The binder covers a patch of loops and a short stretch of strand on an M15 family metallopeptidase from a Myxococcales bacterium, a surface rich in arginine, lysine and histidine.

Target sequence: MKALTLLGVLVVVGPGLARAEGETCTYETYAWSVKKKKGVGHTTVRKQRSELTAEEKDPDDPRCTVCSEDQTTVRVDGLPAVTVCTHYAAQVEQALTTIRDSKQFDVKKLVGYRVGRTRGRVVDGLRTQFSNHSYGTAIDINDRQNALYNHCRTKGVPQTAADIAHCKRGIGGHWRPKKAPRVTIREGDVVHRAFTAFWKWGGARTDKIKDFMHFSLTGE

Starting minibinder, 63 residues: QEYSVLEILKMYVEMLEDMLFDTVKAKEKSSGGMKKKLKELAESIAEEIDALWDLIEFVEDNQ

Predicted starting complex, target first:
Amino acid sequence: MKALTLLGVLVVVGPGLARAEGETCTYETYAWSVKKKKGVGHTTVRKQRSELTAEEKDPDDPRCTVCSEDQTTVRVDGLPAVTVCTHYAAQVEQALTTIRDSKQFDVKKLVGYRVGRTRGRVVDGLRTQFSNHSYGTAIDINDRQNALYNHCRTKGVPQTAADIAHCKRGIGGHWRPKKAPRVTIREGDVVHRAFTAFWKWGGARTDKIKDFMHFSLTGE
Amino acid sequence: QEYSVLEILKMYVEMLEDMLFDTVKAKEKSSGGMKKKLKELAESIAEEIDALWDLIEFVEDNQ
């Protein structure tokens, strides 16, 4: 064995120094204005990692934070790039590769990491809580064909557009699994199977929201 | 104020979606012949929304 070449000189210097220098947390953020229906108050946050609050970490996996330094851009040839928490980058890459290679679904748009207060109680017209996208633990796929719906009373997982005809469409484009099957996410399709191996689907939520584009740690 | 063609189309869809939501809600509170008529109305509105959405997607894809 040529232990002399690896006598710790090269092993110690590079990676350890990079991590020590990476004590910074940097992210751009905004809050959602309910009245204006857009993000407002765009700003850049720069702080030390020791200054992170509990809300700046994913409560379901605190290894994933709002920090841009904790994110990895996944690049699968032939698909849009998407940024996610580094700890899930390999699983997301594998899921997207499976979807592409299946030739059963057309990935048109991917939205991953995006830091914004887009959830929770409204105070002075602004949403107050970070979404799962803020931690890189969520992905939206083809939002123009896989809308979020609210006021849904559908029991179980919707299978057809008729199952959600009574719902109110929020953000995104109409969910039409029969008419546009190659861009519409359905229970049991290649997209659903690939991402539910490690995350949950928003289309299977049991509350009054069906968020067909969305996969995340919690499905929310 | 000035709205693009696309913005106008989306506003019409949203109005129809509100009407559909209320129609379905009224149908579920109804019985007999009224329920049947409200179901038919809801189906008609849903068909119009679907057709209009095809137009919206065409416009978006052709800029």

The binder's first helix lies along target residues His166, Lys168 and Arg169 and reaches Arg153. Its second helix sets Trp53 against the target's Arg169, Gly173, His174 and Arg176, and offers acidic side chains to Arg144, Arg176 and Lys179. All structures and binding effects here are computed, and none was measured in an experiment. Each mutant is made from and compared with the current lead, initially the starting design.

## Mutant 1: Glu28Gln

Glu28Gln is predicted to be tolerated, with essentially no change. In the first helix, Glu28 forms a salt bridge with target Arg153, whereas the similarly sized but neutral glutamine finds no lasting partner. That bridge seems to contribute little here. The starting design remains the current lead.

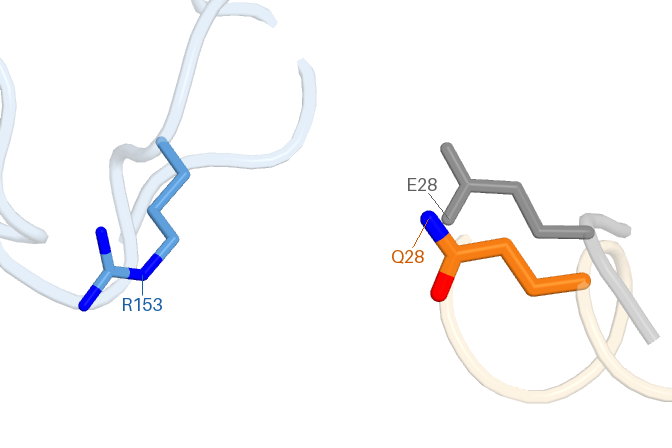
Glu28Gln beside target Arg153, with the old side chain in gray, the new one in orange and the target in blue. In every panel, a dashed line is a polar contact in that particular model; the text follows the consensus of the predictions, so the two can differ.

## Mutant 2: Phe21Leu, Glu28Gln, Asp50Tyr

Together, Phe21Leu, Glu28Gln and Asp50Tyr leave predicted binding about the same and are not kept. Leu21 retains phenylalanine's contact with target Lys168 but trades His151 for His166, and Gln28 again releases Arg153. In the second helix, Tyr50 rests against target His174 and Arg176 instead of bridging to Arg176 and Lys179. Binder Glu47 takes over Lys179 from Asp54, while Glu57 loses Arg176. Gains and losses may cancel.

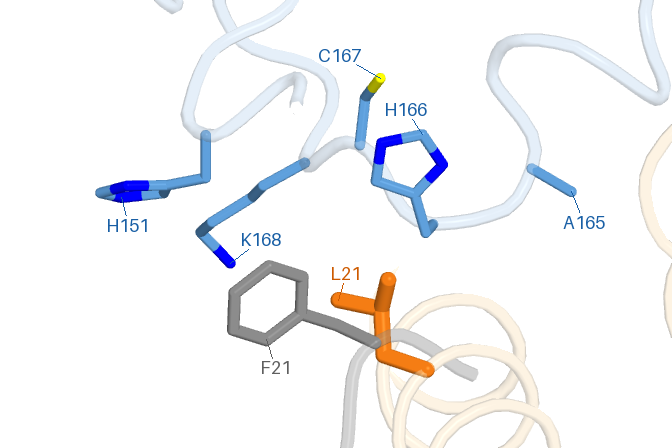
Phe21Leu with target His151, Ala165, His166, Cys167 and Lys168.

## Mutant 3: Glu57Gln

Glu57Gln is predicted to bind about as well as the current lead, which stays. The second helix loses a salt bridge to target Arg176, and the glutamine only grazes Arg144 and Gln145. Binder Asp50 and Asp54 also pair with Arg176, which may make this charge dispensable.

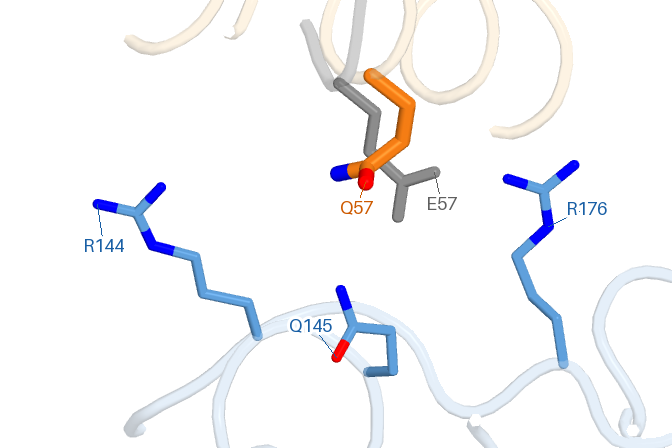
Glu57Gln with target Arg144, Gln145 and Arg176.

## Mutant 4: Phe21Ile

Phe21Ile is predicted to bind far better and becomes the current lead. Phenylalanine lies against target His151 and Lys168, while isoleucine settles along His166, Cys167 and Lys168. Elsewhere, binder Leu20 now meets target Ala165, and Asp50 gains a backbone hydrogen bond to target Arg176. The compact, beta-branched side chain probably lets both helices seat more closely. Leucine brought no such gain, so shape may matter, although it came with other substitutions.

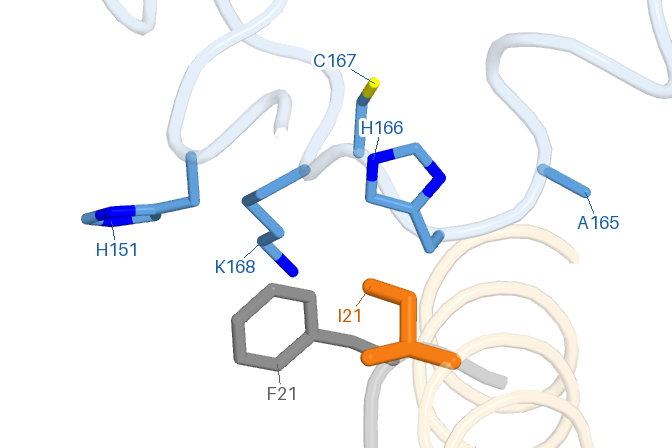
Phe21Ile with target His151, Ala165, His166, Cys167 and Lys168.

## Mutant 5: Asp18Asn, Asp54Lys, Asp61Glu

The combination of Asp18Asn, Asp54Lys and Asp61Glu is predicted to be severely damaging and is dropped. These aspartates pair with target Lys168, Arg176 and Arg144, respectively, and the mutant cannot be placed reliably on the target. Neutralizing one charge and reversing another beside an arginine plausibly suits this basic surface poorly, but the effects cannot be separated.

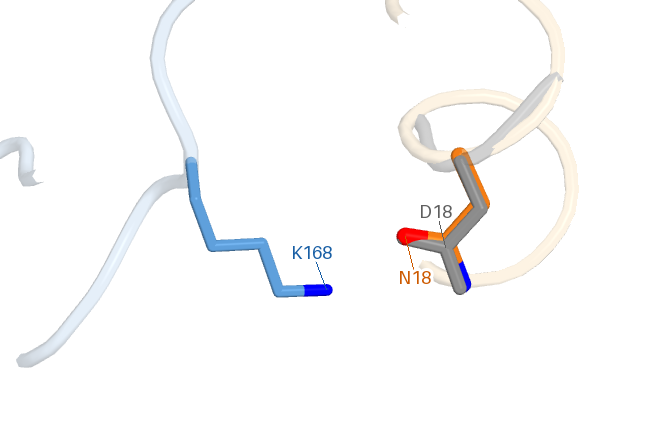
Asp18Asn near target Lys168, with the mutant overlaid on the earlier design's pose.

## Mutant 6: Val24Ala, Glu28Asp, Glu57Ile

With Val24Ala, Glu28Asp and Glu57Ile, the design is predicted to bind far worse, so the current lead stands. Beforehand, Val24 brushes target Ala165 and His166, Glu28 has no regular partner in this lead, and Glu57 bridges to target Arg176. Afterward, no dependable binding arrangement emerges. Since glutamine was tolerated at 57, lost charge alone is an unlikely explanation; a hydrophobic group there, or less bulk at 24, may contribute.

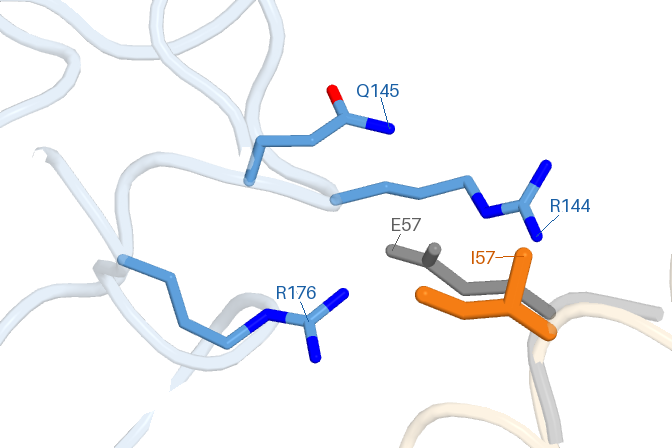
Glu57Ile with target Arg144, Gln145 and Arg176.

## Mutant 7: Leu9Met, Ile21His, Asp61Glu

Leu9Met, Ile21His and Asp61Glu are predicted to be highly damaging together and are discarded. Leu9 makes no sustained contact, but Ile21 lies on target His166 through Lys168, and Asp61 pairs with target Arg144. The mutant's placement is uncertain. A flat, polar histidine may replace isoleucine poorly, though the longer acid at 61 could also matter.

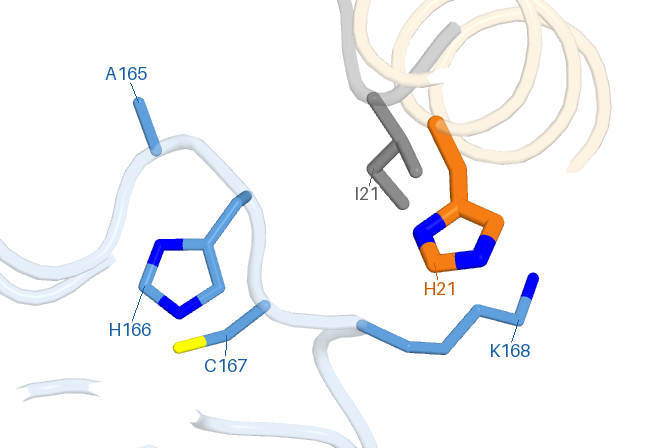
Ile21His with target Ala165, His166, Cys167 and Lys168.

## Mutant 8: Glu17Leu

Glu17Leu is predicted to bind far worse and is not kept. From the first helix, Glu17 lies against target Arg169 and His174, forming a salt bridge with the former and a hydrogen bond with the latter. Leucine can make neither bond, and the modelled complex is no longer well defined. This single substitution suggests that Glu17 is a polar anchor.

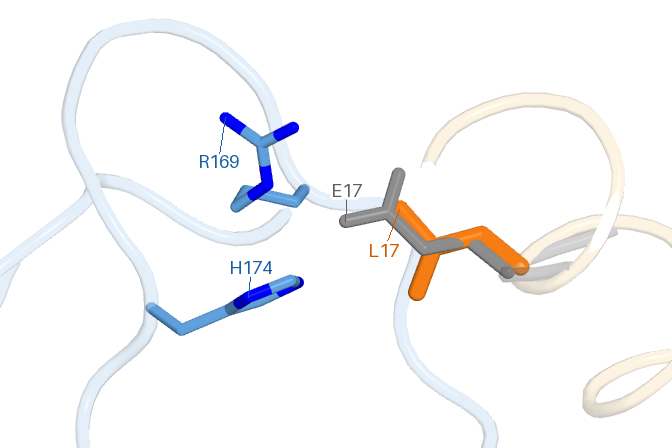
Glu17Leu near target Arg169 and His174, with the mutant overlaid on the earlier design's pose.

## Mutant 9: Ser4Thr, Ile21Phe, Lys25Glu

Predicted binding is far worse with Ser4Thr, Ile21Phe and Lys25Glu, leaving the current lead unchanged. Neither Ser4, in a loop, nor Lys25, in the first helix, consistently touches the target, so suspicion falls on losing Ile21's fit against target His166 through Lys168. Yet the starting design docks with phenylalanine here, and the contacts do not fully explain why this mutant has no reliable placement.

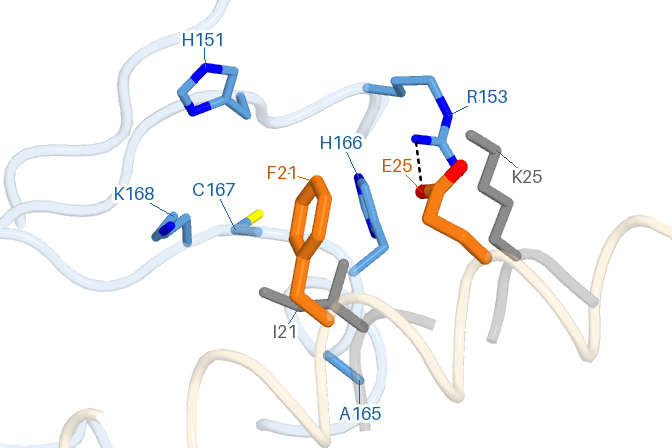
Ile21Phe and Lys25Glu with target His151, Arg153 and Ala165 through Lys168.

## Mutant 10: Ser4Thr, Lys25Asp, Lys27Met

Ser4Thr, Lys25Asp and Lys27Met are predicted to be advantageous, and all three enter the current lead. Where Lys25 had no partner, Asp25 forms a salt bridge with target Arg153. Positions 4 and 27 make no lasting contact before or after. Exchanging a positive charge for a negative one near an arginine is a plausible source of the gain, though no mutant isolates it.

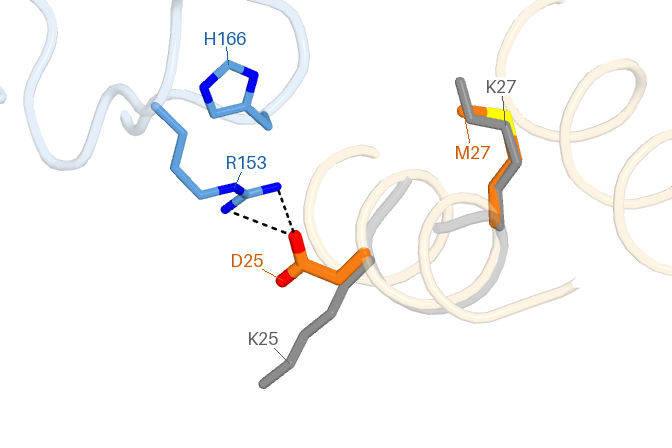
Lys25Asp and Lys27Met with target Arg153 and His166.

## Mutant 11: Leu20Gln, Glu28Asp, Ile45Leu

Adding Leu20Gln, Glu28Asp and Ile45Leu gives a design predicted to bind better, which becomes the current lead. Gln20 rests on target Ala165 as leucine did. Glu28 has regained its bridge to target Arg153 in the preceding lead, and the shorter Asp28 preserves it. Position 45, in the second helix, stays off the interface, while binder Glu17 loses its hydrogen bond to target His174. These contacts do not explain the improvement.

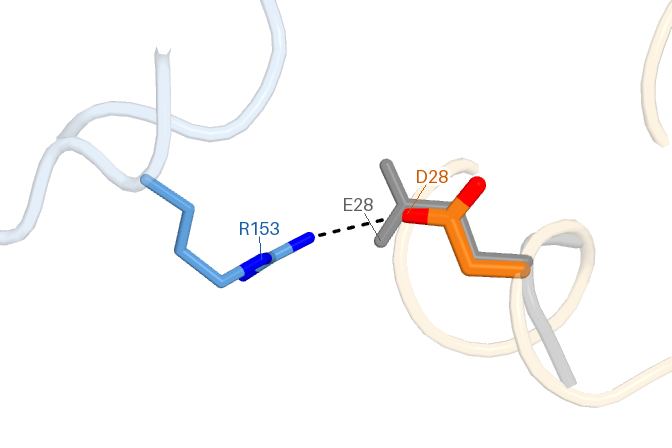
Glu28Asp beside target Arg153.

## Mutant 12: Glu17Pro, Gln20Arg, Glu57Ala

Glu17Pro, Gln20Arg and Glu57Ala are predicted to be severely damaging and are set aside. The original residues engage target Arg169, Ala165 and Arg176, respectively, while the mutant finds no convincing position. Proline removes the acid at 17 and may distort the helix, arginine adds positive charge near a basic surface, and alanine cannot form a salt bridge. Any of these could contribute.

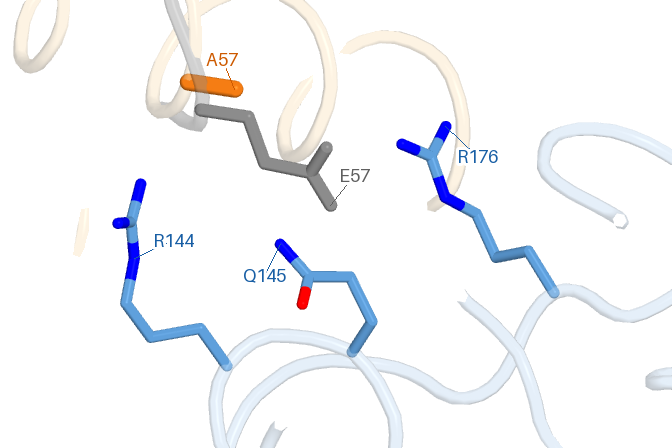
Glu57Ala near target Arg144, Gln145 and Arg176, with the mutant overlaid on the earlier design's pose.

## Mutant 13: Ile21Phe, Trp53Phe, Asp54Glu

The mutant carrying Ile21Phe, Trp53Phe and Asp54Glu is predicted to bind far worse and is not adopted. Phe21 keeps isoleucine's partners and adds target His151. The smaller ring at 53 no longer reaches target Arg176, and Glu54 holds Arg176 but loses Lys179.

Elsewhere, binder Val24 gains target Ala165 and Asp28 hydrogen-bonds to His166, but Asp18 loses target Lys168, Gln20 leaves Ala165, and Asp50 loses its backbone hydrogen bond to Arg176. The last two losses undo contacts that arrived with Ile21, suggesting that phenylalanine alters how the binder sits, though the other substitutions may share responsibility.

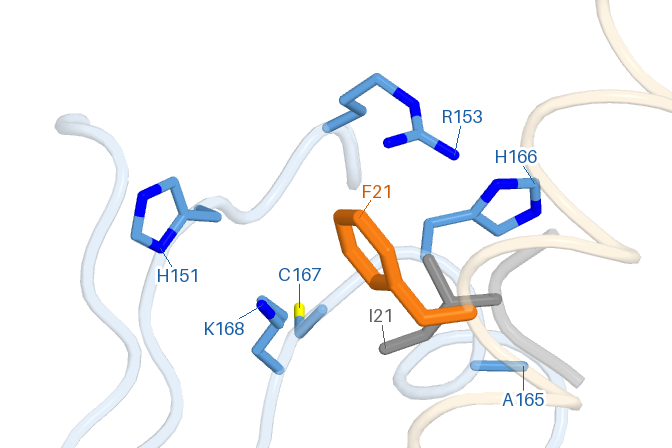
Ile21Phe with target His151, Arg153 and Ala165 through Lys168.

## Mutant 14: Asp25Lys, Trp53Tyr, Asp61Glu

Combining Asp25Lys, Trp53Tyr and Asp61Glu is predicted to be highly damaging, and the current lead is retained. In that lead, Asp25 and Asp61 pair with target Arg153 and Arg144, and Trp53 spans target Arg169, Gly173, His174 and Arg176. The mutant's binding mode is unresolved. Earlier leads dock with Lys25, so the smaller ring at 53 or the longer acid at 61 probably contributes.

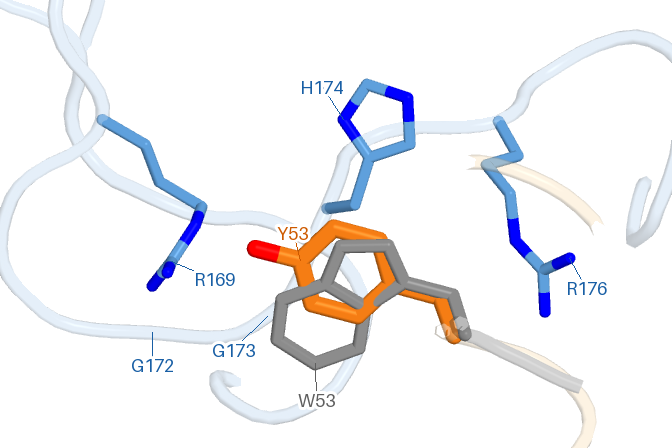
Trp53Tyr near target Arg169, Gly172, Gly173, His174 and Arg176, with the mutant overlaid on the earlier design's pose.

## Mutant 15: Val24Leu, Asp28Gly, Asp50Ser

Val24Leu, Asp28Gly and Asp50Ser make predicted binding far worse and are not carried forward. Val24 touches target His166, Asp28 pairs with Arg153, and Asp50 engages Arg176 and Lys179; the mutant yields no trustworthy complex. Mutant 2 tolerated losing both acids, so charge may not be the whole story. Leucine could crowd the interface, glycine could loosen the helix, and serine lacks tyrosine's packing surface.

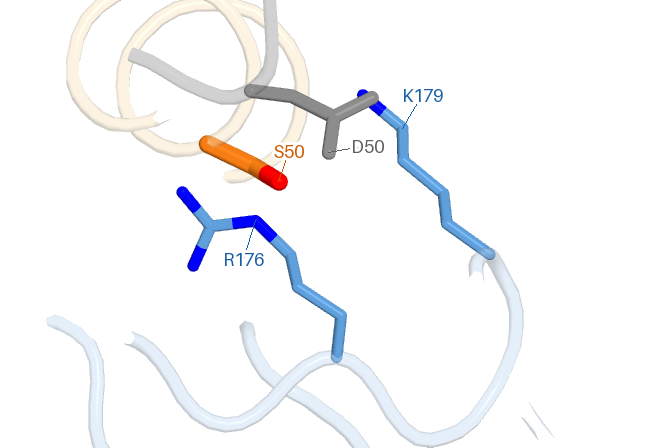
Asp50Ser with target Arg176 and Lys179.

## The final design

Mutant 11 is the best overall, with a confidently modelled interface, and is predicted to bind far better than the start. It carries Ser4Thr, Leu20Gln, Phe21Ile, Lys25Asp, Lys27Met, Glu28Asp and Ile45Leu.

Final sequence: QEYTVLEILKMYVEMLEDMQIDTVDAMDKSSGGMKKKLKELAESLAEEIDALWDLIEFVEDNQ

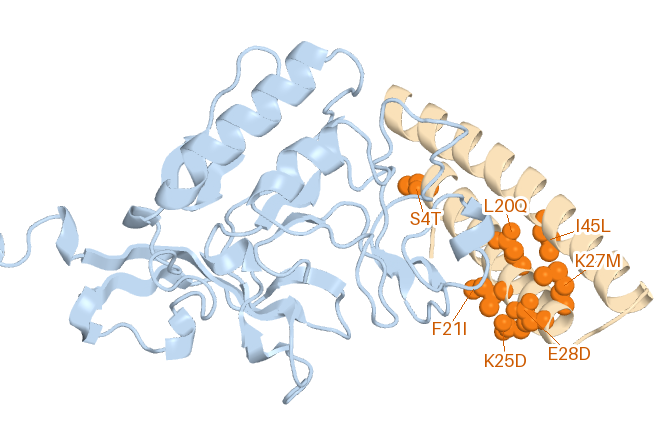
The final complex, with the target in pale blue, the binder in pale orange and side chains that differ from the start as orange spheres.

## What this target wants

The predictions favor an acidic binder face with closely fitted packing residues. The clearest evidence supports isoleucine at binder position 21, against target His166 through Lys168, and glutamate at 17, against target Arg169. Tryptophan at 53, spanning target Arg169, Gly173, His174 and Arg176, and valine at 24, on target His166, also appear worth keeping, although neither was changed alone.

Around them, the favored design places acids at 18 for target Lys168, at 25 and 28 for Arg153, at 50 and 54 for Arg176 and Lys179, at 57 for Arg176, and at 60 and 61 for Arg144. Not every bridge is essential, since glutamine is tolerated at 28 or 57 in the starting design.

The predictions argue against leucine at 17 and phenylalanine at 21. More tentatively, because the evidence comes from combined substitutions, they disfavor histidine at 21, smaller rings at 53, glutamate at 61, proline or glycine in the first helix, and added positive charge facing this basic surface.